Designing an antibody Fv against an Mth938 domain-containing protein

The target is an Mth938 domain-containing protein from Didymodactylos carnosus: MDENADVRKKSPKINSISWGHMDVDGIGKGKDFKLYPGGASEWDWNVSNTKHTPGIQLMDVEELIRHESEYIVLSKGMKNQLEISKEVREHLENVKGSSSIKEYYIKTTEEAVEIYNKLANGNKRVGALIHSTC

The starting Fv, with VH and VL each numbered sequentially, is: VH: QVQLVQSGAEVRKPGASVKVSCKASGDTSTSYLISWVRQAPGQGLEWMGGISMRSGKENYAQAFQGRVTITANESTSTAYMELSSLRSEDTAIYYCARQTPLFLHLLYWGAGTLVTVSS VL: DIQMTQSPSTLSASIGDRVTITCRASEGIYSILAWYQQKPGKAPKLLIYKASSLESGAPSRFSGSGSGTDFTLTISSLQPDDFATYYCQQAFRIPLTFGGGTKLEIK

A model of the two together, with the target as the first chain:
Amino acid sequence: MDENADVRKKSPKINSISWGHMDVDGIGKGKDFKLYPGGASEWDWNVSNTKHTPGIQLMDVEELIRHESEYIVLSKGMKNQLEISKEVREHLENVKGSSSIKEYYIKTTEEAVEIYNKLANGNKRVGALIHSTC
Amino acid sequence: QVQLVQSGAEVRKPGASVKVSCKASGDTSTSYLISWVRQAPGQGLEWMGGISMRSGKENYAQAFQGRVTITANESTSTAYMELSSLRSEDTAIYYCARQTPLFLHLLYWGAGTLVTVSS
Amino acid sequence: DIQMTQSPSTLSASIGDRVTITCRASEGIYSILAWYQQKPGKAPKLLIYKASSLESGAPSRFSGSGSGTDFTLTISSLQPDDFATYYCQQAFRIPLTFGGGTKLEIK
Repeated sequence: MDENADVRKKSPKINSISWGHMDVDGIGKGKDFKLYPGGASEWDWNVSNTKHTPGIQLMDVEELIRHESEYIVLSKGMKNQLEISKEVREHLENVKGSSSIKEYYIKTTEEAVEIYNKLANGNKRVGALIHSTC
Repeated sequence: QVQLVQSGAEVRKPGASVKVSCKASGDTSTSYLISWVRQAPGQGLEWMGGISMRSGKENYAQAFQGRVTITANESTSTAYMELSSLRSEDTAIYYCARQTPLFLHLLYWGAGTLVTVSS
Repeated sequence: DIQMTQSPSTLSASIGDRVTITCRASEGIYSILAWYQQKPGKAPKLLIYKASSLESGAPSRFSGSGSGTDFTLTISSLQPDDFATYYCQQAFRIPLTFGGGTKLEIK
């Protein structure tokens, strides 16, 4: 939509994804990533005390927002075992469209990578939490 | 260090409008919102609305819907709040505050702008 | 709209006292609540966000607790600088709403 978005930092492409392996363009390889406009970093579940249940925490999402993400992609893992906590689902729904957060997506890892790359290639400020195992 | 500098005190007659500015400095990020909060003499805090600096998307408290207009100029890091059809009960200090986009708390506050509405 | 009910509205206390201020939300807000301190003639200042996270630079004698609908701000040993008005604010749903305030006065 906005061609002038090209003057802003871009979200890096995910070059490949498989069980336990992810290659992020210009960044490197790893298992779990936080991706956002301008870069990516290892997603360490111990920082926010994230577990498969009750799932992704608001603190996991916060870093994406600090890097100016407007579209948020949350992966459920390759086998759909990573939950999204109720707090995250309800709060993202409450704030989308009424803050800088425009939309969010909750998908299996394969679908999450697809929509992330589509948005990144379309010059959207997209952030993602990608879990490449279960 | 982030600073929010607000325009000076205003005096208006009932029925007029007032526009208050809020300029952010000390940080180049535009991933925040500016909220407007007023406080009438001796009263508590009342959230009026806010705006995303990057997207320009605004939201308003229902009590102010139709009377308040919040705008932003991202290139100057300045937000504006305009309140129309002023009444004497609109006499208050009007604060701008920098609101985080996810947790929505108000981290940095301006010093406030006194708006006095009197006949 | 989510209503925030703060109590007490006024609290008299002495230096060194442990004080507790409560805040109740009209519906569940998880932990998405902030506490502010305001001194006369000054803008409010953030003390606590996400119910229990102490803002950088806020004194460690301040703590917050609670989730769901019931929240507490505690000052473990009251200091002269703490005489002020305190507000809670839910940040779970727009419109953002504040409690009515608690004025903490010297006894």

Every structure here is a computed model of the complex, and every binding outcome is a prediction, with nothing measured.

What happens when VH L102F and VL I94L are made together? Predicted affinity increases. VH L102, in CDR-H3, lies against the target's helical residues L58, V61, E62 and I65, and its backbone hydrogen bonds to target H91. Phenylalanine keeps all of this and adds packing against H91, L92 and V95, while VL 94 only grazes target S98 before and after. New backbone hydrogen bonds also link VH P101 to target S99 and VL S31 to target E87. Better filling of a largely hydrophobic site is the likely explanation, though the two replacements are not tested separately. Both carry forward as the parent, the design on which further replacements are made.

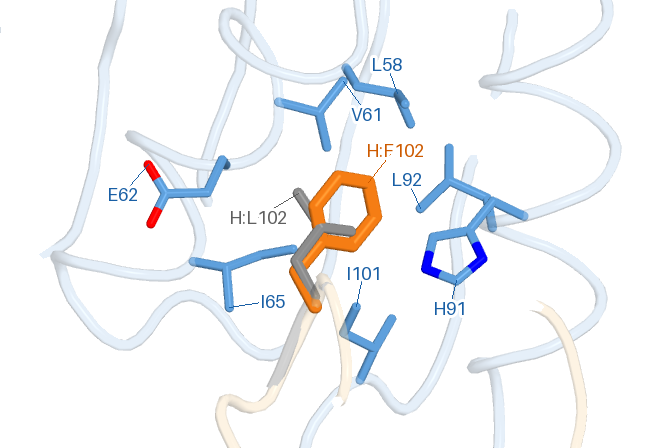
VH L102F beside target L58, V61, E62, I65, H91 and L92, with the old side chain gray, the new one orange and target residues blue. Each close-up shows one of several predicted models, with close polar atoms joined by dashes; a bond that most other predictions lack is treated as absent in the text.

How does VH L104I fare? It lowers predicted affinity. Leucine at this CDR-H3 position rests on target H91 and V95, whereas isoleucine makes no lasting contact, and the bond from VH P101 to target S99 disappears. The two side chains are equally large, but isoleucine branches closer to the backbone, which may put the surface out of reach.

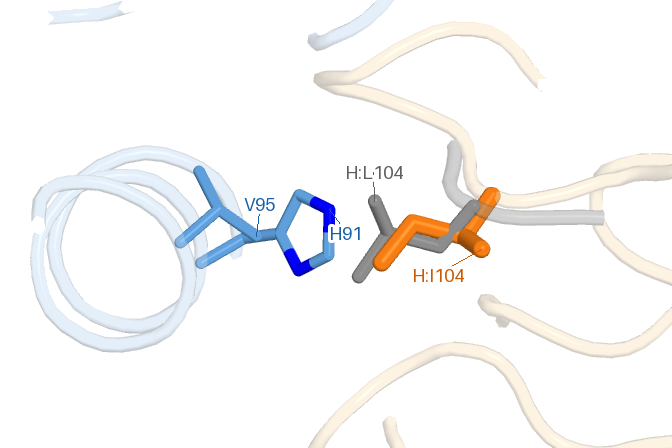
VH L104I with target H91 and V95.

What about pairing VH P101Y with VL Y30D? Predicted affinity decreases sharply. In the parent, VH P101 touches target I65, and VL Y30 in CDR-L1 lies along target K86, E87 and E90, hydrogen bonding to E90. The variant cannot be placed reliably, so its contacts are unknown. Tyrosine could crowd the proline's site, and aspartate could be repelled by the two glutamates.

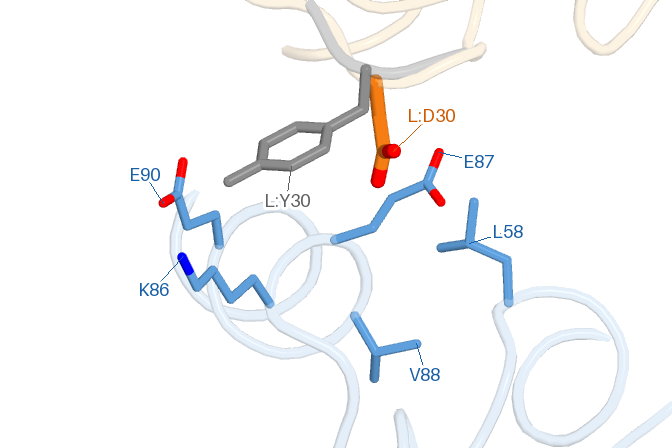
VL Y30D laid onto the parent's pose, near target K86, E87 and E90.

What do VH R54H and VL F92Y do? Together they decrease predicted affinity. VH R54, in CDR-H2, forms salt bridges with target loop residues E68 and E70, despite lying against the similarly charged R125. Histidine, shorter and mostly neutral, manages only a hydrogen bond to E70. In CDR-L3, tyrosine keeps the backbone bonds of VL F92 to target H91 and N94, but trades packing on E90 and H91 for a hydrogen bond to E90. Either loss could matter.

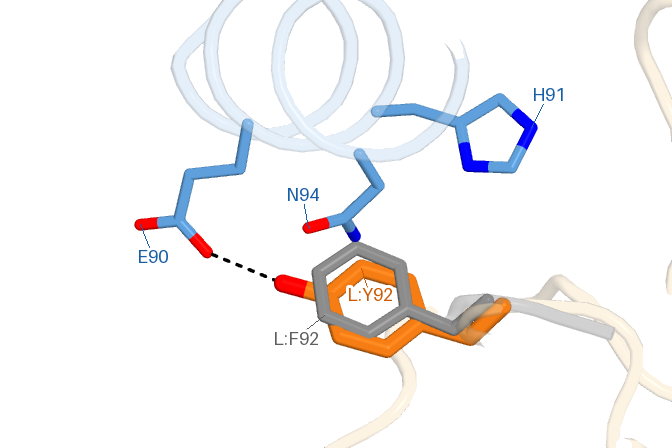
VL F92Y with target E90, H91 and N94.

Does VH F103W make a difference? Predicted affinity stays about the same. Phenylalanine covers target L58, M59 and E62, while tryptophan gives up M59 and adds a hydrogen bond to E62. Nearby, VH F102 loses target L92 and V95, and VL Y30 loses target K86. The new bond may simply offset the lost packing, and the parent stays as it is.

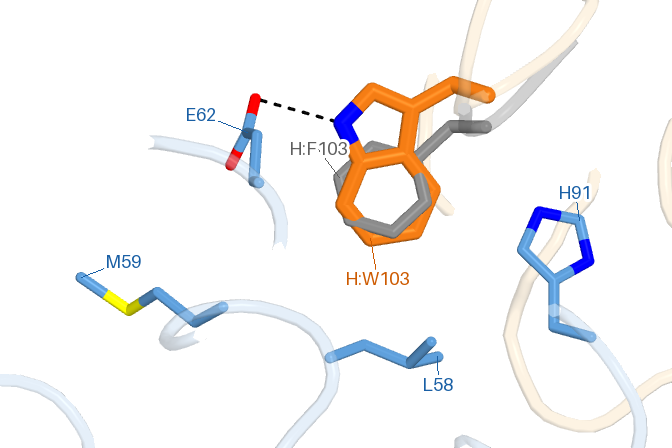
VH F103W with target L58, M59 and E62.

Where does combining VH S52R with VH F102E lead? To a large decrease in predicted affinity. VH S52 only brushes target S99 and S100, but F102 is extensively packed between the target's helices. No dependable pose emerges for the variant. Placing a negative charge among hydrophobic side chains and beside target E62 is the likelier problem, although the arginine may contribute.

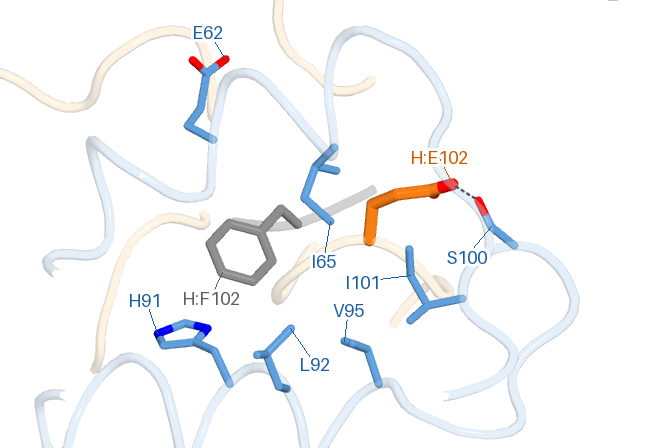
VH F102E with target E62, I65, H91, L92 and V95.

How do VH R54K and VL Y30I compare with the parent? Predicted affinity goes down. Lysine preserves the positive charge, yet loses both salt bridges to target E68 and E70 and sits near the positive target R8. Isoleucine retains only the contact with target E87, dropping K86 and E90. The hydrogen bonds from VL S31 to E87 go too, and a little added packing elsewhere does not appear to compensate. Charge alone does not seem to reproduce the bridging by arginine's broad tip.

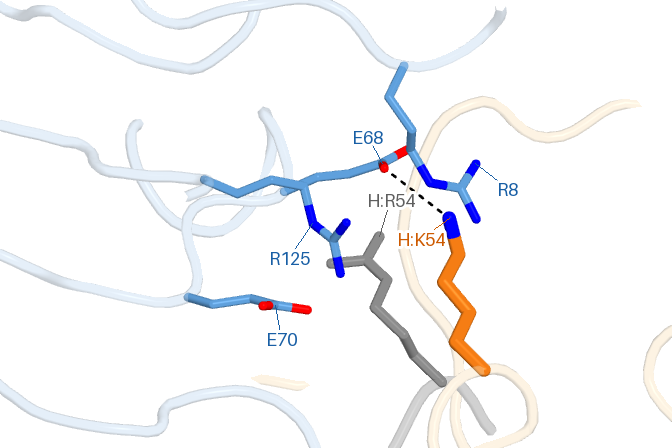
VH R54K with target R8, E68, E70 and R125.

What is the effect of VH S31R with VL R93E? Predicted affinity falls steeply. VH S31, in CDR-H1, touches target E68. Arginine keeps that contact and adds a salt bridge to E70, but also approaches the positive R125. VL 93 rests against target N94 as either arginine or glutamate. Repulsion from R125 or an extra negative charge facing an acidic surface might be involved, but the contacts do not explain so large a drop.

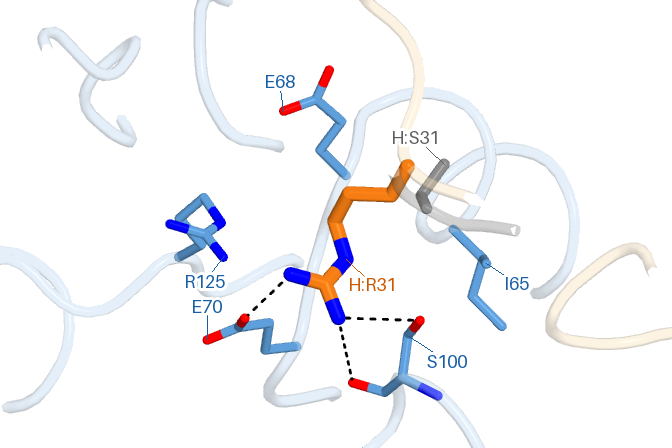
VH S31R with target E68, E70 and R125.

What does VH L104Y bring? A decrease in predicted affinity. Tyrosine stays on target V95 and hydrogen bonds to S98, and VH S52 settles against target S99, but leucine's contact with target H91 is lost. The rigid ring may fit this spot too poorly for the added bond to pay off.

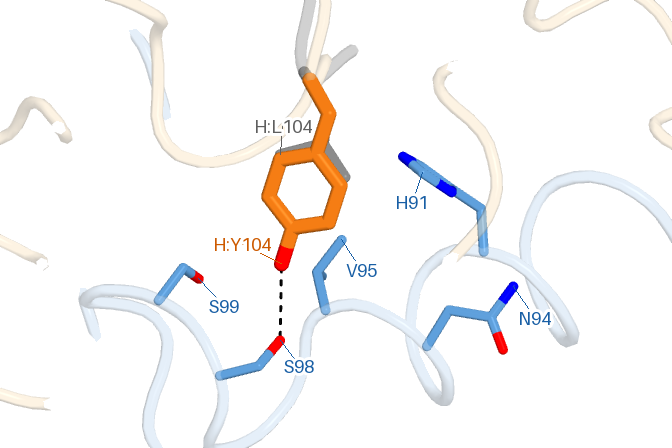
VH L104Y with target H91, V95 and S98.

And VL S31K? Predicted affinity is essentially unchanged. Serine hydrogen bonds to target E87 through both its backbone and its side chain. Lysine forms no stable contact, despite its complementary charge, while VH F102 picks up target I101. The serine's bonds therefore look dispensable here, but the replacement is not kept.

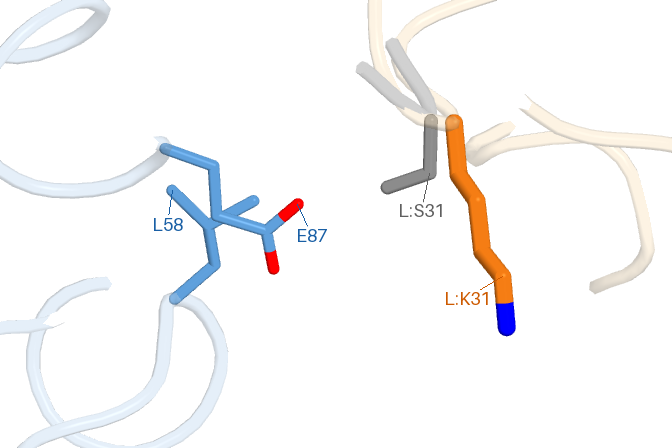
VL S31K with target L58 and E87.

What comes of VH S52R together with VL Y30R? Predicted affinity holds roughly level. VH R52 forms a salt bridge with target E68, in place of serine's glancing contacts. VL R30 leaves the tyrosine's site on target K86, E87 and E90, instead touching N94 and hydrogen bonding to the backbone of E93, N94 and K96. The whole Fv docks differently, so this says little about either arginine in the original pose. The parent is retained.

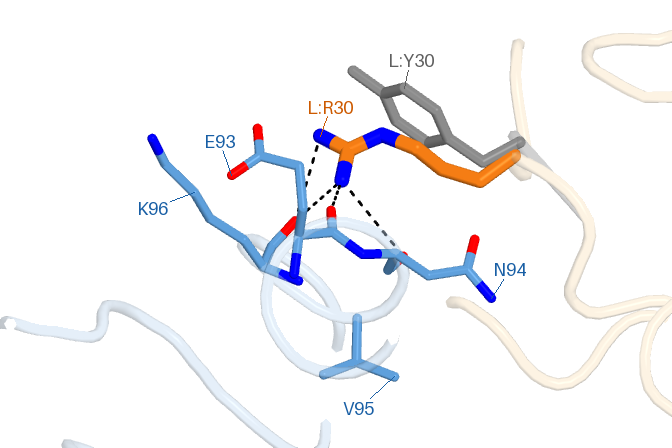
VL Y30R near target E93, N94 and K96, with the parent laid onto the new pose.

How does the Fv respond to VL I32L? Its predicted affinity increases. Both isoleucine and leucine at this CDR-L1 position pack against target L58 and H91, so the contacts offer no explanation. Leucine's shape may fit the same space more comfortably. This replacement joins VH L102F and VL I94L in the new parent.

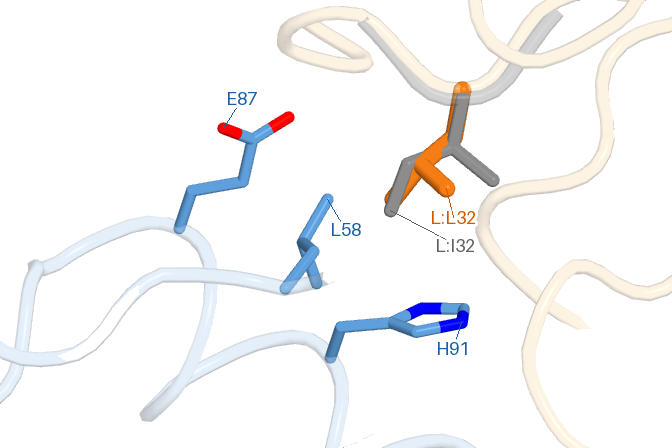
VL I32L with target L58, E87 and H91.

Does VH P101I change anything? Predicted affinity barely moves. Isoleucine keeps proline's contact with target I65 and also reaches target I101, while VH K57 gains a contact with target S98. The position apparently tolerates another modest hydrophobic residue without rewarding the extra packing, and proline stays.

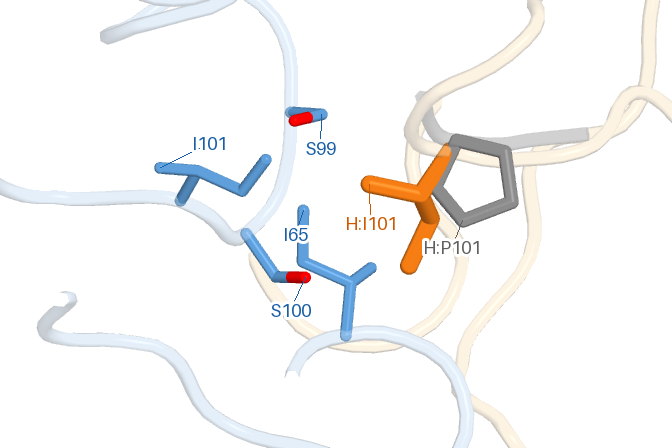
VH P101I with target I65, S99, S100 and I101.

What follows from VL Y30R and VL S31G side by side? Predicted affinity decreases greatly. Arginine replaces tyrosine's hydrogen bond to target E90 with a salt bridge and still touches K86 and E87, but now faces K86 with a like charge. Glycine loses serine's bonds to E87. Packing also disappears between VL L32 and target L58, VL K50 and target M59, and VL F92 and target E90, although F92 gains N94. Repulsion and a more flexible CDR-L1 may together loosen this side of the interface.

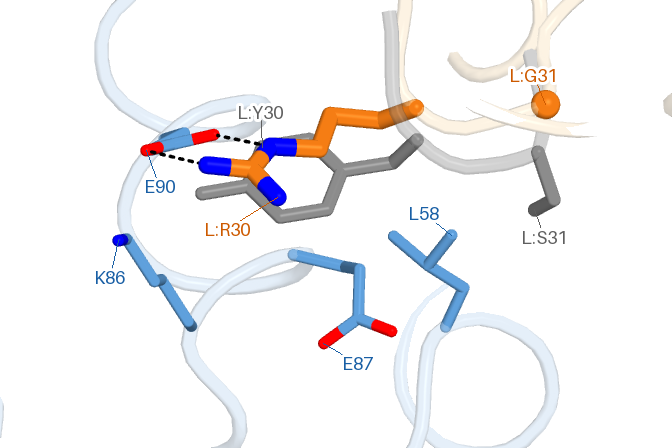
VL Y30R and VL S31G with target L58, K86, E87 and E90.

How do VH F103L and VH L104R work out together? They increase predicted affinity. Leucine at 103 keeps target L58 and E62 but lets go of M59. Arginine at 104 gives up target H91, still packs on V95, and hydrogen bonds to S98 and the backbone of N94. Elsewhere, VH F102 reaches target I101, and new hydrogen bonds join VH S31 to target S100 and VL R93 to target N94, while VL F92 loses its bond to target H91.

Tyrosine at VH 104 also reached S98, so that bond alone is unlikely to be the reason. Arginine's flexible stem and polar tip may better suit the place where the target's helix gives way to a loop, but the credit belongs to the pair. Both enter the parent.

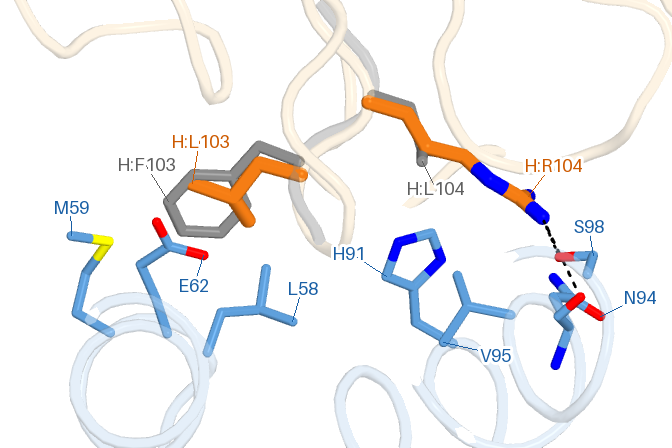
VH F103L and VH L104R with target L58, M59, E62, N94, V95 and S98.

What is the result of VH N59Q with VH F102N? A severe decrease in predicted affinity. In the parent, VH N59 in CDR-H2 hydrogen bonds to the backbone of target S98, and VH F102 fills the site between the helices. The variant has no trustworthy pose. As with glutamate, a polar residue at 102 probably forfeits that hydrophobic packing, though the longer glutamine could also disturb the bond to S98.

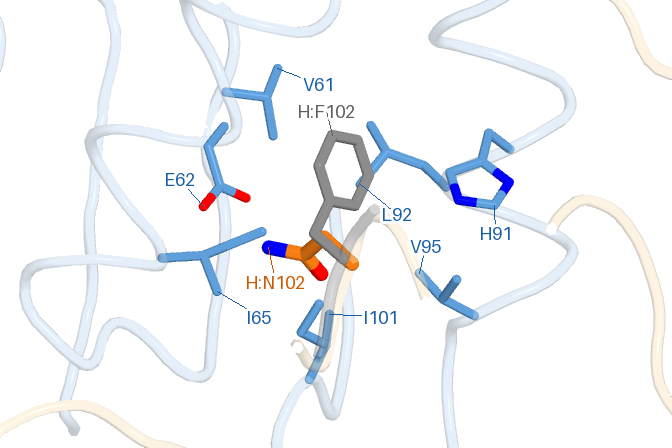
VH F102N laid onto the parent's pose, among target V61, I65, H91, L92 and V95.

What happens with VL S31D? Predicted affinity decreases. Serine's hydrogen bonds to target E87 give way to a close approach between two negative charges. Small packing gains elsewhere come with the loss of contacts from VH S31, VH F102 and VL Y30 to target S100, I101 and K86, respectively. Since lysine lost the same E87 bonds at little cost, repulsion is the more plausible cause.

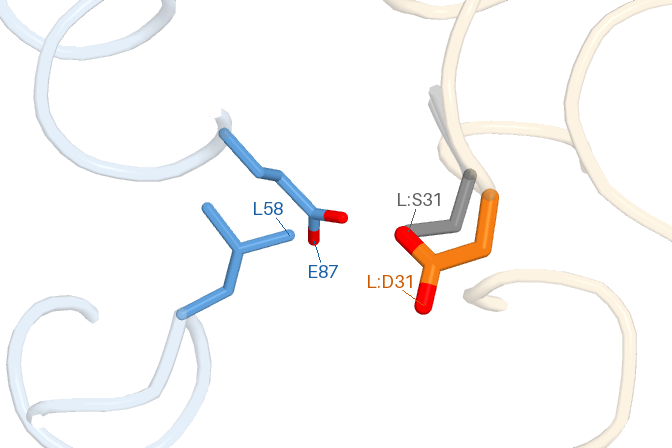
VL S31D with target L58 and E87.

The best design overall carries VH L102F, F103L and L104R with VL I32L and I94L. Its interface is modeled with confidence, and its predicted affinity is far higher than that of the starting Fv. Its sequence is: VH: QVQLVQSGAEVRKPGASVKVSCKASGDTSTSYLISWVRQAPGQGLEWMGGISMRSGKENYAQAFQGRVTITANESTSTAYMELSSLRSEDTAIYYCARQTPFLRHLLYWGAGTLVTVSS VL: DIQMTQSPSTLSASIGDRVTITCRASEGIYSLLAWYQQKPGKAPKLLIYKASSLESGAPSRFSGSGSGTDFTLTISSLQPDDFATYYCQQAFRLPLTFGGGTKLEIK

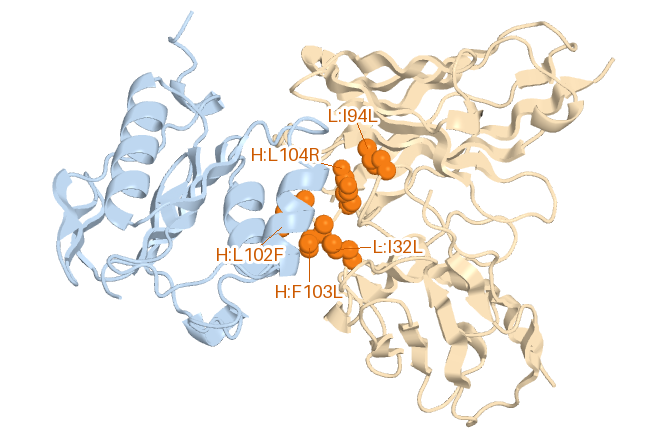
The whole final complex, with the target pale blue, the binder pale orange and side chains that differ from the start shown as orange spheres.

Against this target, the predictions favor a hydrophobic center with polar contacts around it. Phenylalanine at VH 102 fills the site lined by target L58, V61, I65, H91, L92 and V95, supported by a modest hydrophobic residue at VH 101 and leucine at VL 32. Leucine at VH 103 paired with arginine at VH 104 extends the contact from target L58 and E62 to N94, V95 and S98. At the edges, the models favor keeping arginine at VH 54 for target E68 and E70, asparagine at VH 59 for S98, and tyrosine at VL 30 and phenylalanine at VL 92 for E90, although these positions were only changed in pairs.

The predictions argue against polar or charged residues at VH 102, isoleucine or tyrosine at VH 104, and acidic residues facing target E87 and E90. They also suggest caution with added positive charges, because the target's glutamates have K86 and R125 as neighbors, and a new salt bridge there does not guarantee higher predicted affinity.